# Reading the interface of a minibinder and a RES domain protein

The binder covers a surface of loops and neighboring strands on a RES domain-containing protein from Pseudomonadota. The structures and binding effects described here all come from computation, not from measurement.

Target sequence: MKLFRIGSSGPTWKPDDMTGAGAAAAPGRWNRPGEKVIYAAQTLAMAVLETAAHIDDGGLPLNKYVIEIDVPDDLWLGRTIVDPADLGGGWDAIPHGLASIEAGSGWYVGASSAIIELPSVIVPEERIVLINAQHADAARITTKVTRRYQYNLLFRHK

Starting minibinder, 93 residues: MKLVPVENEEAAVARFSNLGLNVEDASLEDLEAFEDDGNYYYAFLLNAADSSQEFDTSKAVAPEGYEIVSLRPFVLEGRNVLDVWLRKLPGAQ

Folding the sequences together gives this model.
């Protein structure tokens, strides 16, 4: 199974970092501070949209790369799948609240699978994927930086 | 870490294009600046003019007023590139 991420380099990590340090330092909707997860998507287009939602007033980011994530088939088949009906009200709140945090953190702490599939708040018919970087099976997941990704002016909304 | 505007991009490119590296006529791309907890960083890629040349980071020299935070050589689309992070020292331009 192939997943996609728009990654960035940092002072202490590569664009295809699989330690989950970025999300641990700056949590998303599904993880608590210190929880080492990797946010990904099943399509490149979904990965681009999920990342574009965080473009701020500082300009279009240049430190972005297309990351391909190769997941062994058995790990993918063993993933946790969460549907919107299984989530508490407010999982899709903006800004995010406890419903999504508790669902993601519960999966992370429980360590029942290396991978969880969750609904996208941006495109509810689509899915996002989190990888638990501390799960024993995470070492079997590999990555490749395929190319730069440059957001163009069409993502800039006035 | 917060993306901030690059002041005087031309001067910054000129300042950062020569890290004393072993690669002749490397080009600088994707210059960005970041602020985090009172520190100011620059990040960019260096591309070797000859795609077969590999960067030898052991010879790198920080530009005056800056420290090298990291130098990461890697292959991007079949090219040898160097990912550079610099931190601005107090009083630098």
């Amino acid at each position: 199974m192939k997943l996609f991420r728009i990654g960035s380099s940092g002072p202490t990590w590569k664009p295809d970092d699989m330690t989950g340090a970025g999300a641990a330092a700056a949590p998303g909707r599904w993880n608590r501070p210190g929880e080492k997860v990797i946010y990904a998507a099943q399509t490149l287009a979904m990965a681009v949209l999920e990342t574009a939602a965080h473009i701020d007033d500082g300009g279009l980011p240049l430190n972005k790369y297309v990351i391909e994530i190769d997941v062994p088939d058995d790990l993918w088949l063993g993933r946790t799948i969460v549907d919107p009906a299984d989530l508490g009200g407010g999982w899709d709140a903006i800004p995010h609240g406890l419903a999504s945090i508790e669902a993601g953190s519960g999966w992370y702490v429980g360590a029942s699978s290396a991978i969880i599939e969750l609904p996208s708040v941006i495109v509810p018919e689509e899915r996002i994927v989190l990888i638990n970087a501390q799960h024993a099976d995470a070492a079997r997941i590999t990555t490749k930086v395929t190319r730069r990704y440059q957001y163009n002016l069409l993502f800039r909304h006035k | 870490m917060k993306l901030v505007p690059v002041e005087n991009e031309e001067a910054a490119v000129a300042r950062f294009s020569n890290l004393g590296l072993n690669v002749e006529d490397a080009s600088l791309e994707d210059l960005e600046a970041f602020e985090d907890d009172g520190n100011y960083y620059y990040a960019f890629l260096l591309n070797a003019a000859d795609s077969s040349q590999e960067f030898d980071t052991s010879k790198a020299v920080a530009p005056e007023g800056y420290e090298i935070v990291s130098l990461r050589p890697f292959v991007l689309e079949g090219r040898n590139v160097l990912d550079v992070w610099l931190r601005k020292l107090p009083g630098a331009q």

Each variant is made from the running best and compared with it. Swapped residues always belong to the binder.

## The target's proline loop

What follows from swapping Val69 to Ala, in strand 4?

Prediction: Binding is stronger, and this variant becomes the running best. Both side chains rest against target Pro11, and binder Arg72 gains a hydrogen bond to the backbone of target Trp13. The smaller alanine may let this loop settle closer.

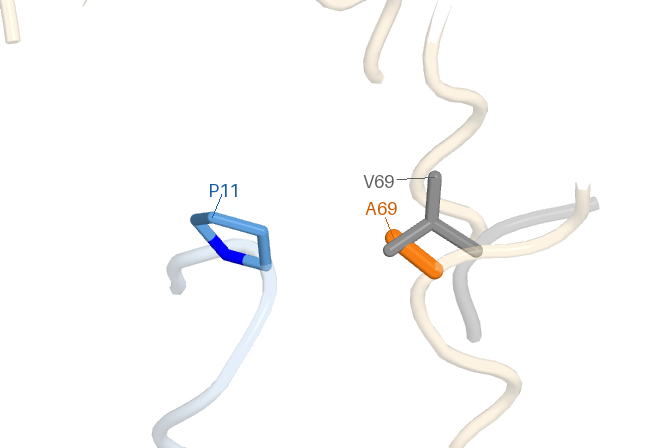
Val69 to Ala beside target Pro11, with the old side chain gray, the new one orange and the target blue. Dashes in these pictures mark polar contacts in a single prediction; the text follows the consensus of the predictions, so the two can differ.

How does Trp85 to Gln, in strand 5, fare?

Prediction: The calculation strongly disfavors it. Tryptophan lies across target Ser9, Gly10 and Pro11, hydrogen bonding to Ser9 and the Gly10 backbone. With glutamine, the binder cannot be placed reliably, which suggests that the broad ring anchors it.

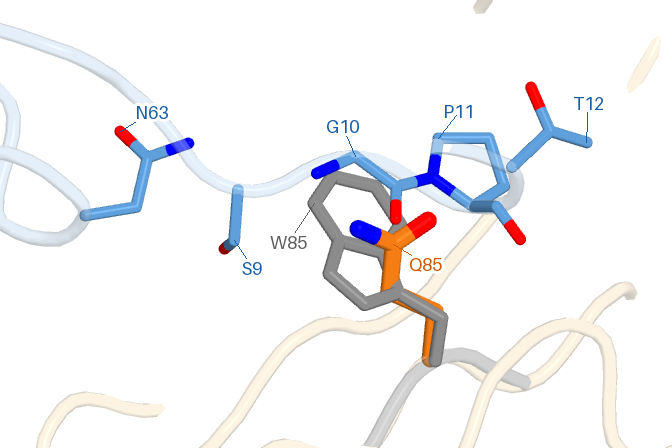
Trp85 to Gln, laid onto the earlier pose, near target Ser9, Gly10 and Pro11.

## Around target Leu62 and Arg148

Does swapping the loop residue Asp30 to Phe matter?

Prediction: Computed binding hardly changes, so Asp30 stays. Phenylalanine keeps the contact with target Leu62 but gives up a salt bridge to target Arg148. Other contacts rearrange, including hydrogen bonds from binder Glu32 and Arg72, so gains may offset losses.

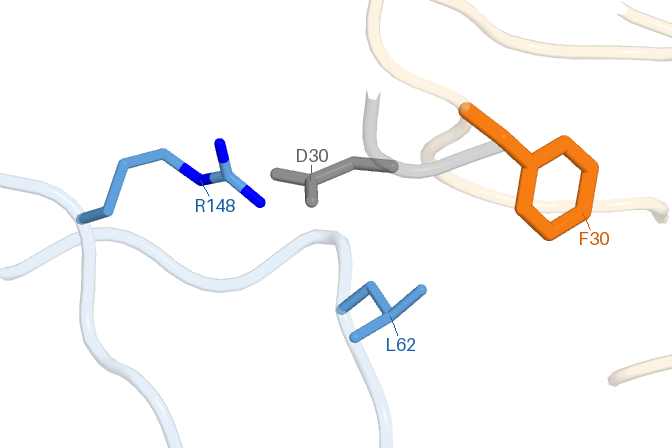
Asp30 to Phe with target Leu62 and Arg148.

What about Glu32 to Asn, in strand 2?

Prediction: This is a poorer predicted binder. Asparagine still touches target Leu62 but loses glutamate's hydrogen bonds to the backbone of target Leu62 and Asn63. Binder Arg72 also loses its bond to target Trp13. A shorter, neutral side chain probably suits these backbone groups less well.

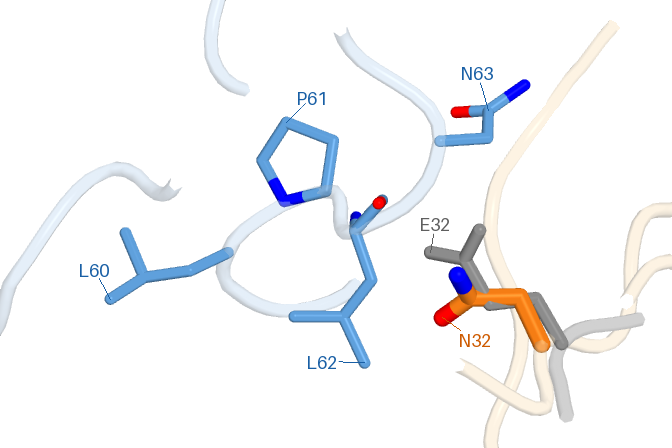
Glu32 to Asn near target Leu62 and Asn63.

How does Glu29 to Asp, in strand 1, compare?

Prediction: The calculation has no real preference, and Glu29 remains. The shorter aspartate only grazes target Arg148, where glutamate forms a salt bridge. That bridge seems to add little by itself.

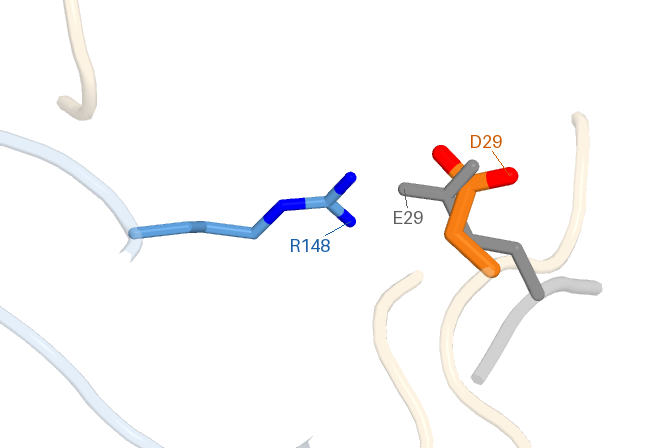
Glu29 to Asp beside target Arg148.

## The binder's loops and fourth strand

What happens with Asn22 to Gln and Ser52 to Asp, both in loops?

Prediction: Expected binding is about the same, and neither swap is kept. Neither position makes lasting contact with the target, before or after. Elsewhere, binder Leu3 loses touch with target Gly59.

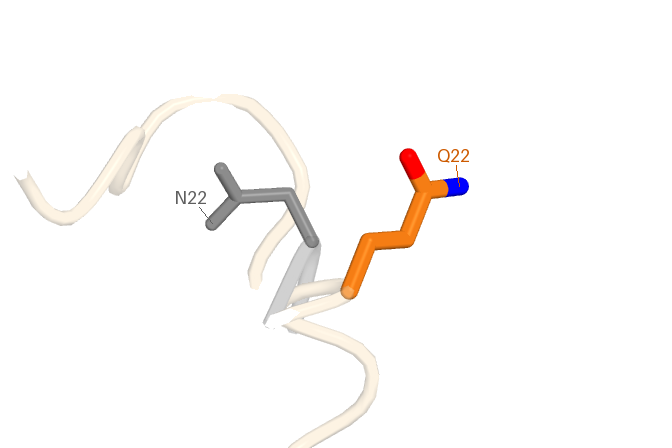
Asn22 to Gln, with no target residue near enough to draw.

What does Ser70 to Ala do in strand 4?

Prediction: The swap is expected to help and is carried forward. Serine's hydrogen bond to the backbone of target Pro11 disappears, and alanine merely brushes that residue. Binder Arg72 now bonds to that backbone, while binder Leu3 leaves target Gly59. Removing the hydroxyl may free the site for a better partner.

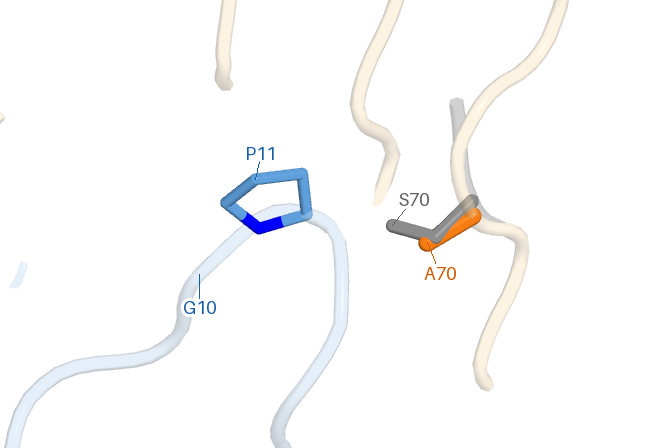
Ser70 to Ala near target Gly10 and Pro11.

How does the loop swap Asp30 to Ser turn out?

Prediction: Modelled binding stays level, and aspartate is retained. Serine still meets target Leu62 and replaces the salt bridge to target Arg148 with a hydrogen bond. As with phenylalanine, the charge here appears optional.

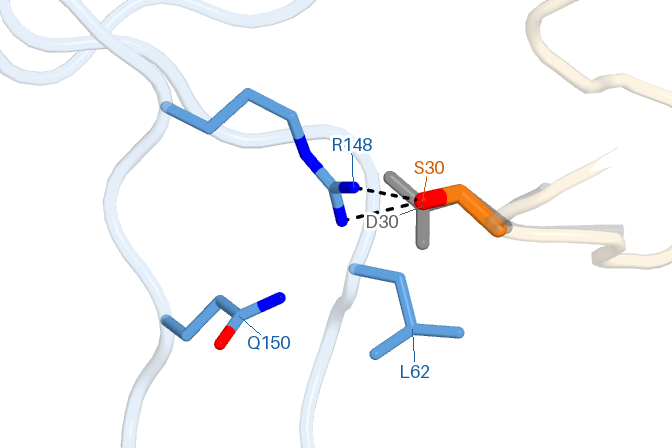
Asp30 to Ser among target Leu62, Arg148 and Gln150.

And Glu77 to Gln, in another loop?

Prediction: The variant is neither favored nor disfavored, and is set aside. Both residues lie against target Arg147, a contact that apparently needs no negative charge.

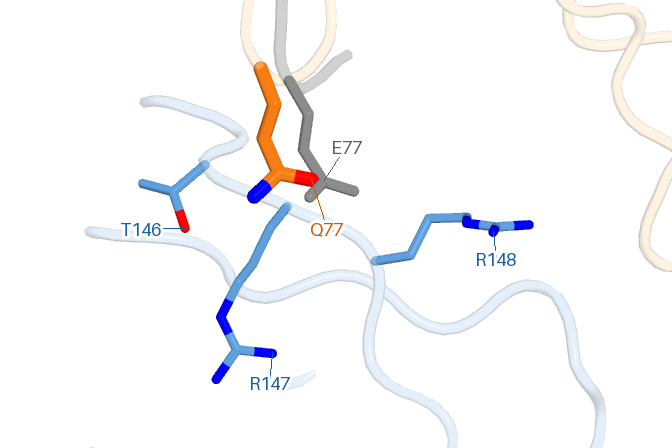
Glu77 to Gln along target Thr146, Arg147 and Arg148.

## The binder's N-terminus and nearby sheet

What comes of pairing Leu3 to Arg, in a loop, with Asn47 to Ile, in strand 3?

Prediction: The pair makes a better predicted binder and the new running best. Neither old residue has a persistent target contact. Arg3 forms a salt bridge with target Asp56, hydrogen bonds to the backbone of target Gly58 and Gly59, and leans on target Pro61. Ile47 skims target Arg148, which binder Leu45 now contacts too. Arginine's long, positive side chain plausibly suits this loop, but neither swap can be credited alone.

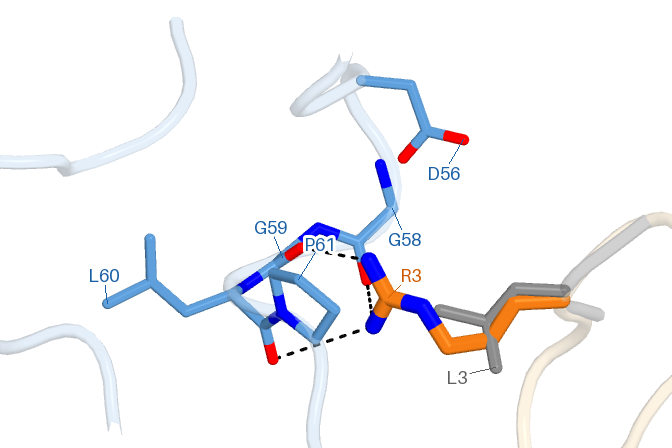
Leu3 to Arg with target Asp56, Gly58, Gly59 and Pro61.

What if Arg3 to Ile is combined with Glu29 to Trp, in strand 1?

Prediction: Computed binding is weaker. Of arginine's contacts, isoleucine keeps only target Pro61, while tryptophan rests on target Arg148 without a salt bridge. Since Glu29 to Asp sheds that bridge harmlessly, losing arginine is a plausible cause, though tryptophan's bulk could contribute.

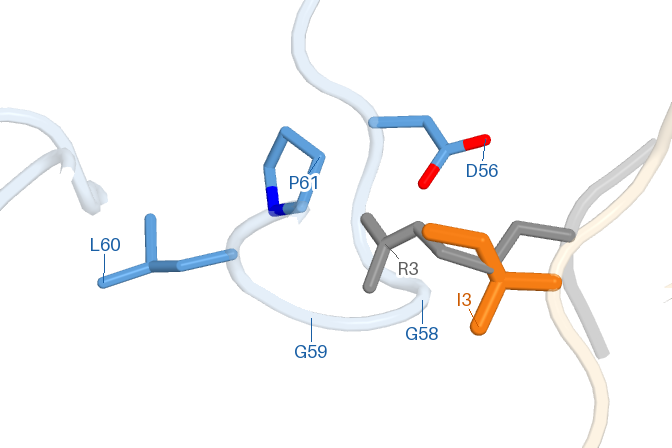
Arg3 to Ile with target Asp56, Gly58, Gly59 and Pro61.

How about Arg3 to Lys together with Tyr41 to Gly, in strand 3?

Prediction: This is a far poorer predicted binder. Lysine trades all of arginine's contacts for one with target Leu62, and glycine removes the ring lying against target Pro11. Binder Asp30 leaves target Leu62, while binder Phe74 reaches target Val145. Glycine also tends to destabilize strands, so either swap could be costly.

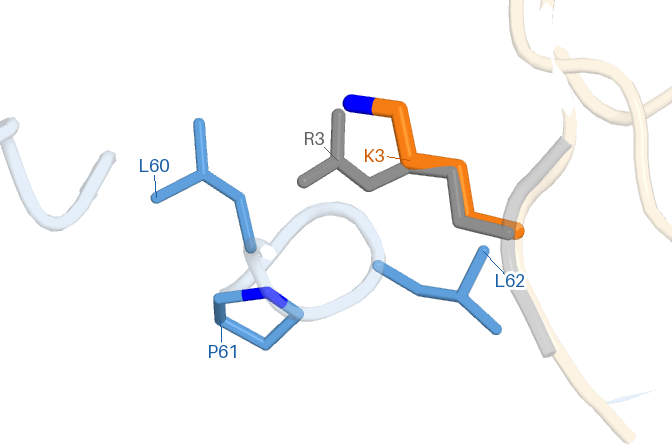
Arg3 to Lys, with the old binder laid onto the new pose, near target Leu60, Pro61 and Leu62.

## Target Tyr65 and the surrounding surface

What results from Leu45 to Phe, in strand 3, plus Asp83 to Glu, in strand 5?

Prediction: The pair is expected to hurt greatly. Position 45 still touches target Tyr65 and Arg148, and position 83 still hydrogen bonds to target Ser9. Elsewhere, binder Arg3 loses its salt bridge, and binder Arg72 and Leu76 lose packing against target Trp13 and Tyr65, respectively, although binder Met1 gains Trp13. The larger side chains may shift the fit.

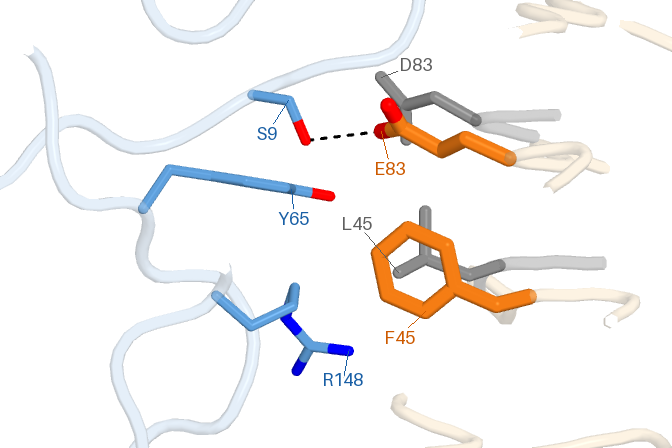
Leu45 to Phe and Asp83 to Glu with target Ser9, Tyr65 and Arg148.

What does Leu45 to Phe do alone?

Prediction: Modelled binding is again far weaker, so this swap suffices for a large loss, and the effect of Asp83 to Glu remains unknown. Contacts with target Tyr65 and Arg148 persist and do not explain the result. Perhaps the rigid ring is too bulky here.

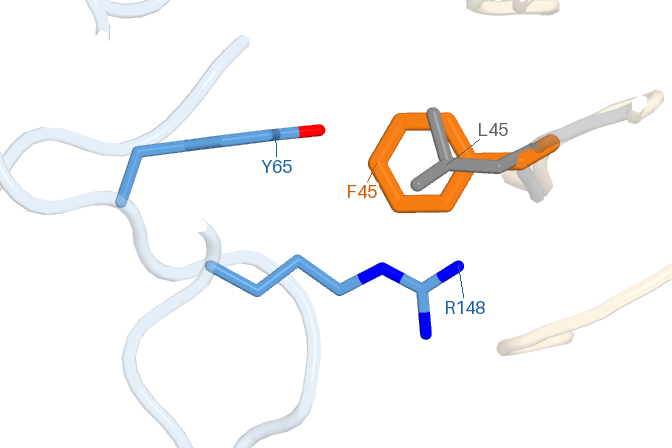
Leu45 to Phe beside target Tyr65 and Arg148.

How do Glu32 to Arg, in strand 2, and Phe74 to Thr, in strand 4, fare together?

Prediction: They are disfavored by the calculation. Arg32 touches target Leu62 and Asn63 without glutamate's backbone hydrogen bonds, and threonine loses phenylalanine's contact with target Tyr65. Binder Arg3 also loses much of its hold, including the salt bridge. Both the missing acceptor and the missing ring may matter.

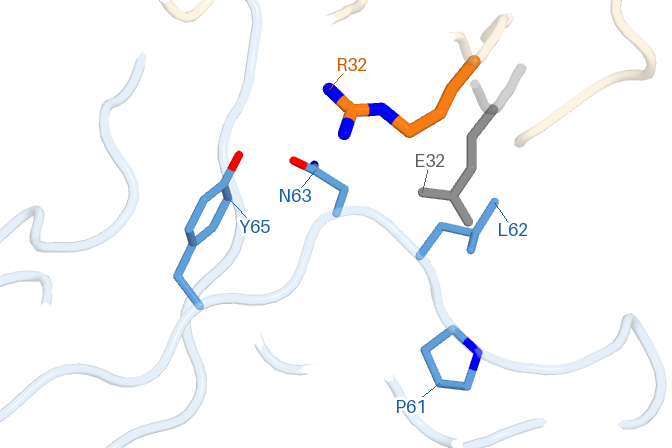
Glu32 to Arg near target Leu62, Asn63 and Tyr65.

What is the effect of Met1 to Leu, at the N-terminus, with Ile47 to Asn, in strand 3?

Prediction: Expected binding weakens. Leucine keeps methionine's contact with target Pro11 and adds target Trp13, while asparagine loses the faint touch on target Arg148. These contacts explain little. Isoleucine generally suits strands better than asparagine, but either swap could be responsible.

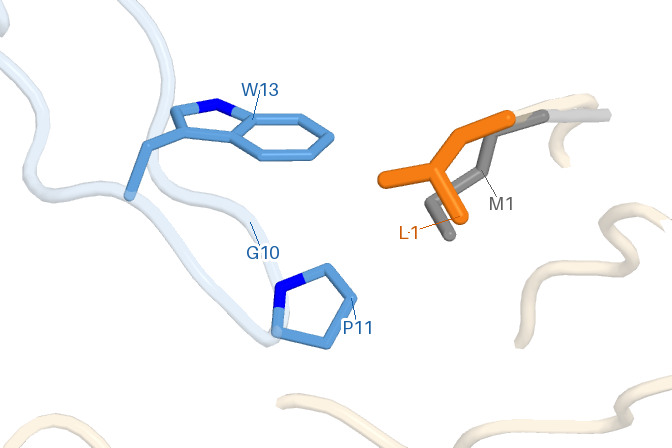
Met1 to Leu near target Gly10, Pro11 and Trp13.

Where does Leu45 to Glu, in strand 3, stand?

Prediction: It is a comparable predicted binder, and Leu45 stays. Glutamate keeps contact with target Tyr65, adds a hydrogen bond to it and forms a salt bridge with target Arg148. The cost of shielding a charge from water, or binder Arg72's lost bond to target Pro11, may cancel these gains.

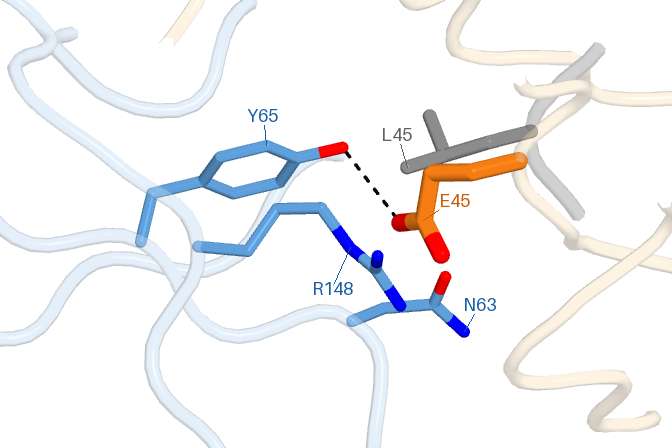
Leu45 to Glu among target Asn63, Tyr65 and Arg148.

## The whole interface

The best design overall carries Leu3 to Arg, Asn47 to Ile, Val69 to Ala and Ser70 to Ala. It is a far better predicted binder than the start, with a confidently modelled interface.

Final sequence: MKRVPVENEEAAVARFSNLGLNVEDASLEDLEAFEDDGNYYYAFLLIAADSSQEFDTSKAVAPEGYEIAALRPFVLEGRNVLDVWLRKLPGAQ

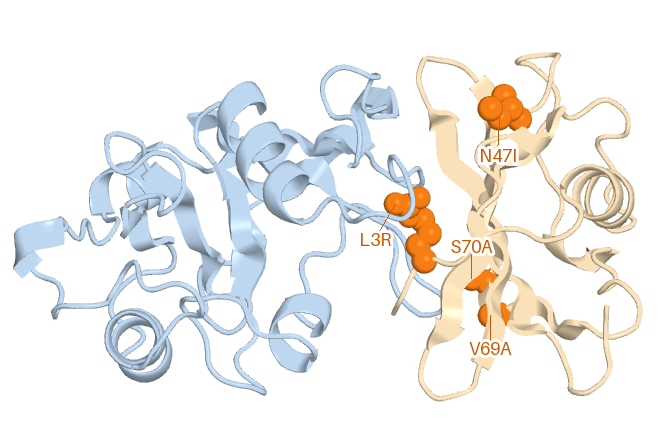
The final complex, with the target pale blue, the binder pale orange and the side chains that differ from the start as orange spheres.

At the loop around target Pro11, the predictions favor a broad aromatic anchor, binder Trp85, and small residues at binder positions 69 and 70, which seem to let Arg72 bond to the target backbone. They also favor a long hydrogen bond acceptor, binder Glu32, facing target Leu62 and Asn63. Support for binder Arg3 near target Asp56, for Ile47, and for the rings of Tyr41 and Phe74 comes only from paired swaps.

Near target Arg147 and Arg148, binder positions 29, 30 and 77 tolerate the single swaps tried, and position 45 accepts leucine or glutamate. The calculations argue most strongly against phenylalanine at 45, replacing Trp85 with a smaller polar residue, and giving up Arg3 and Tyr41 together.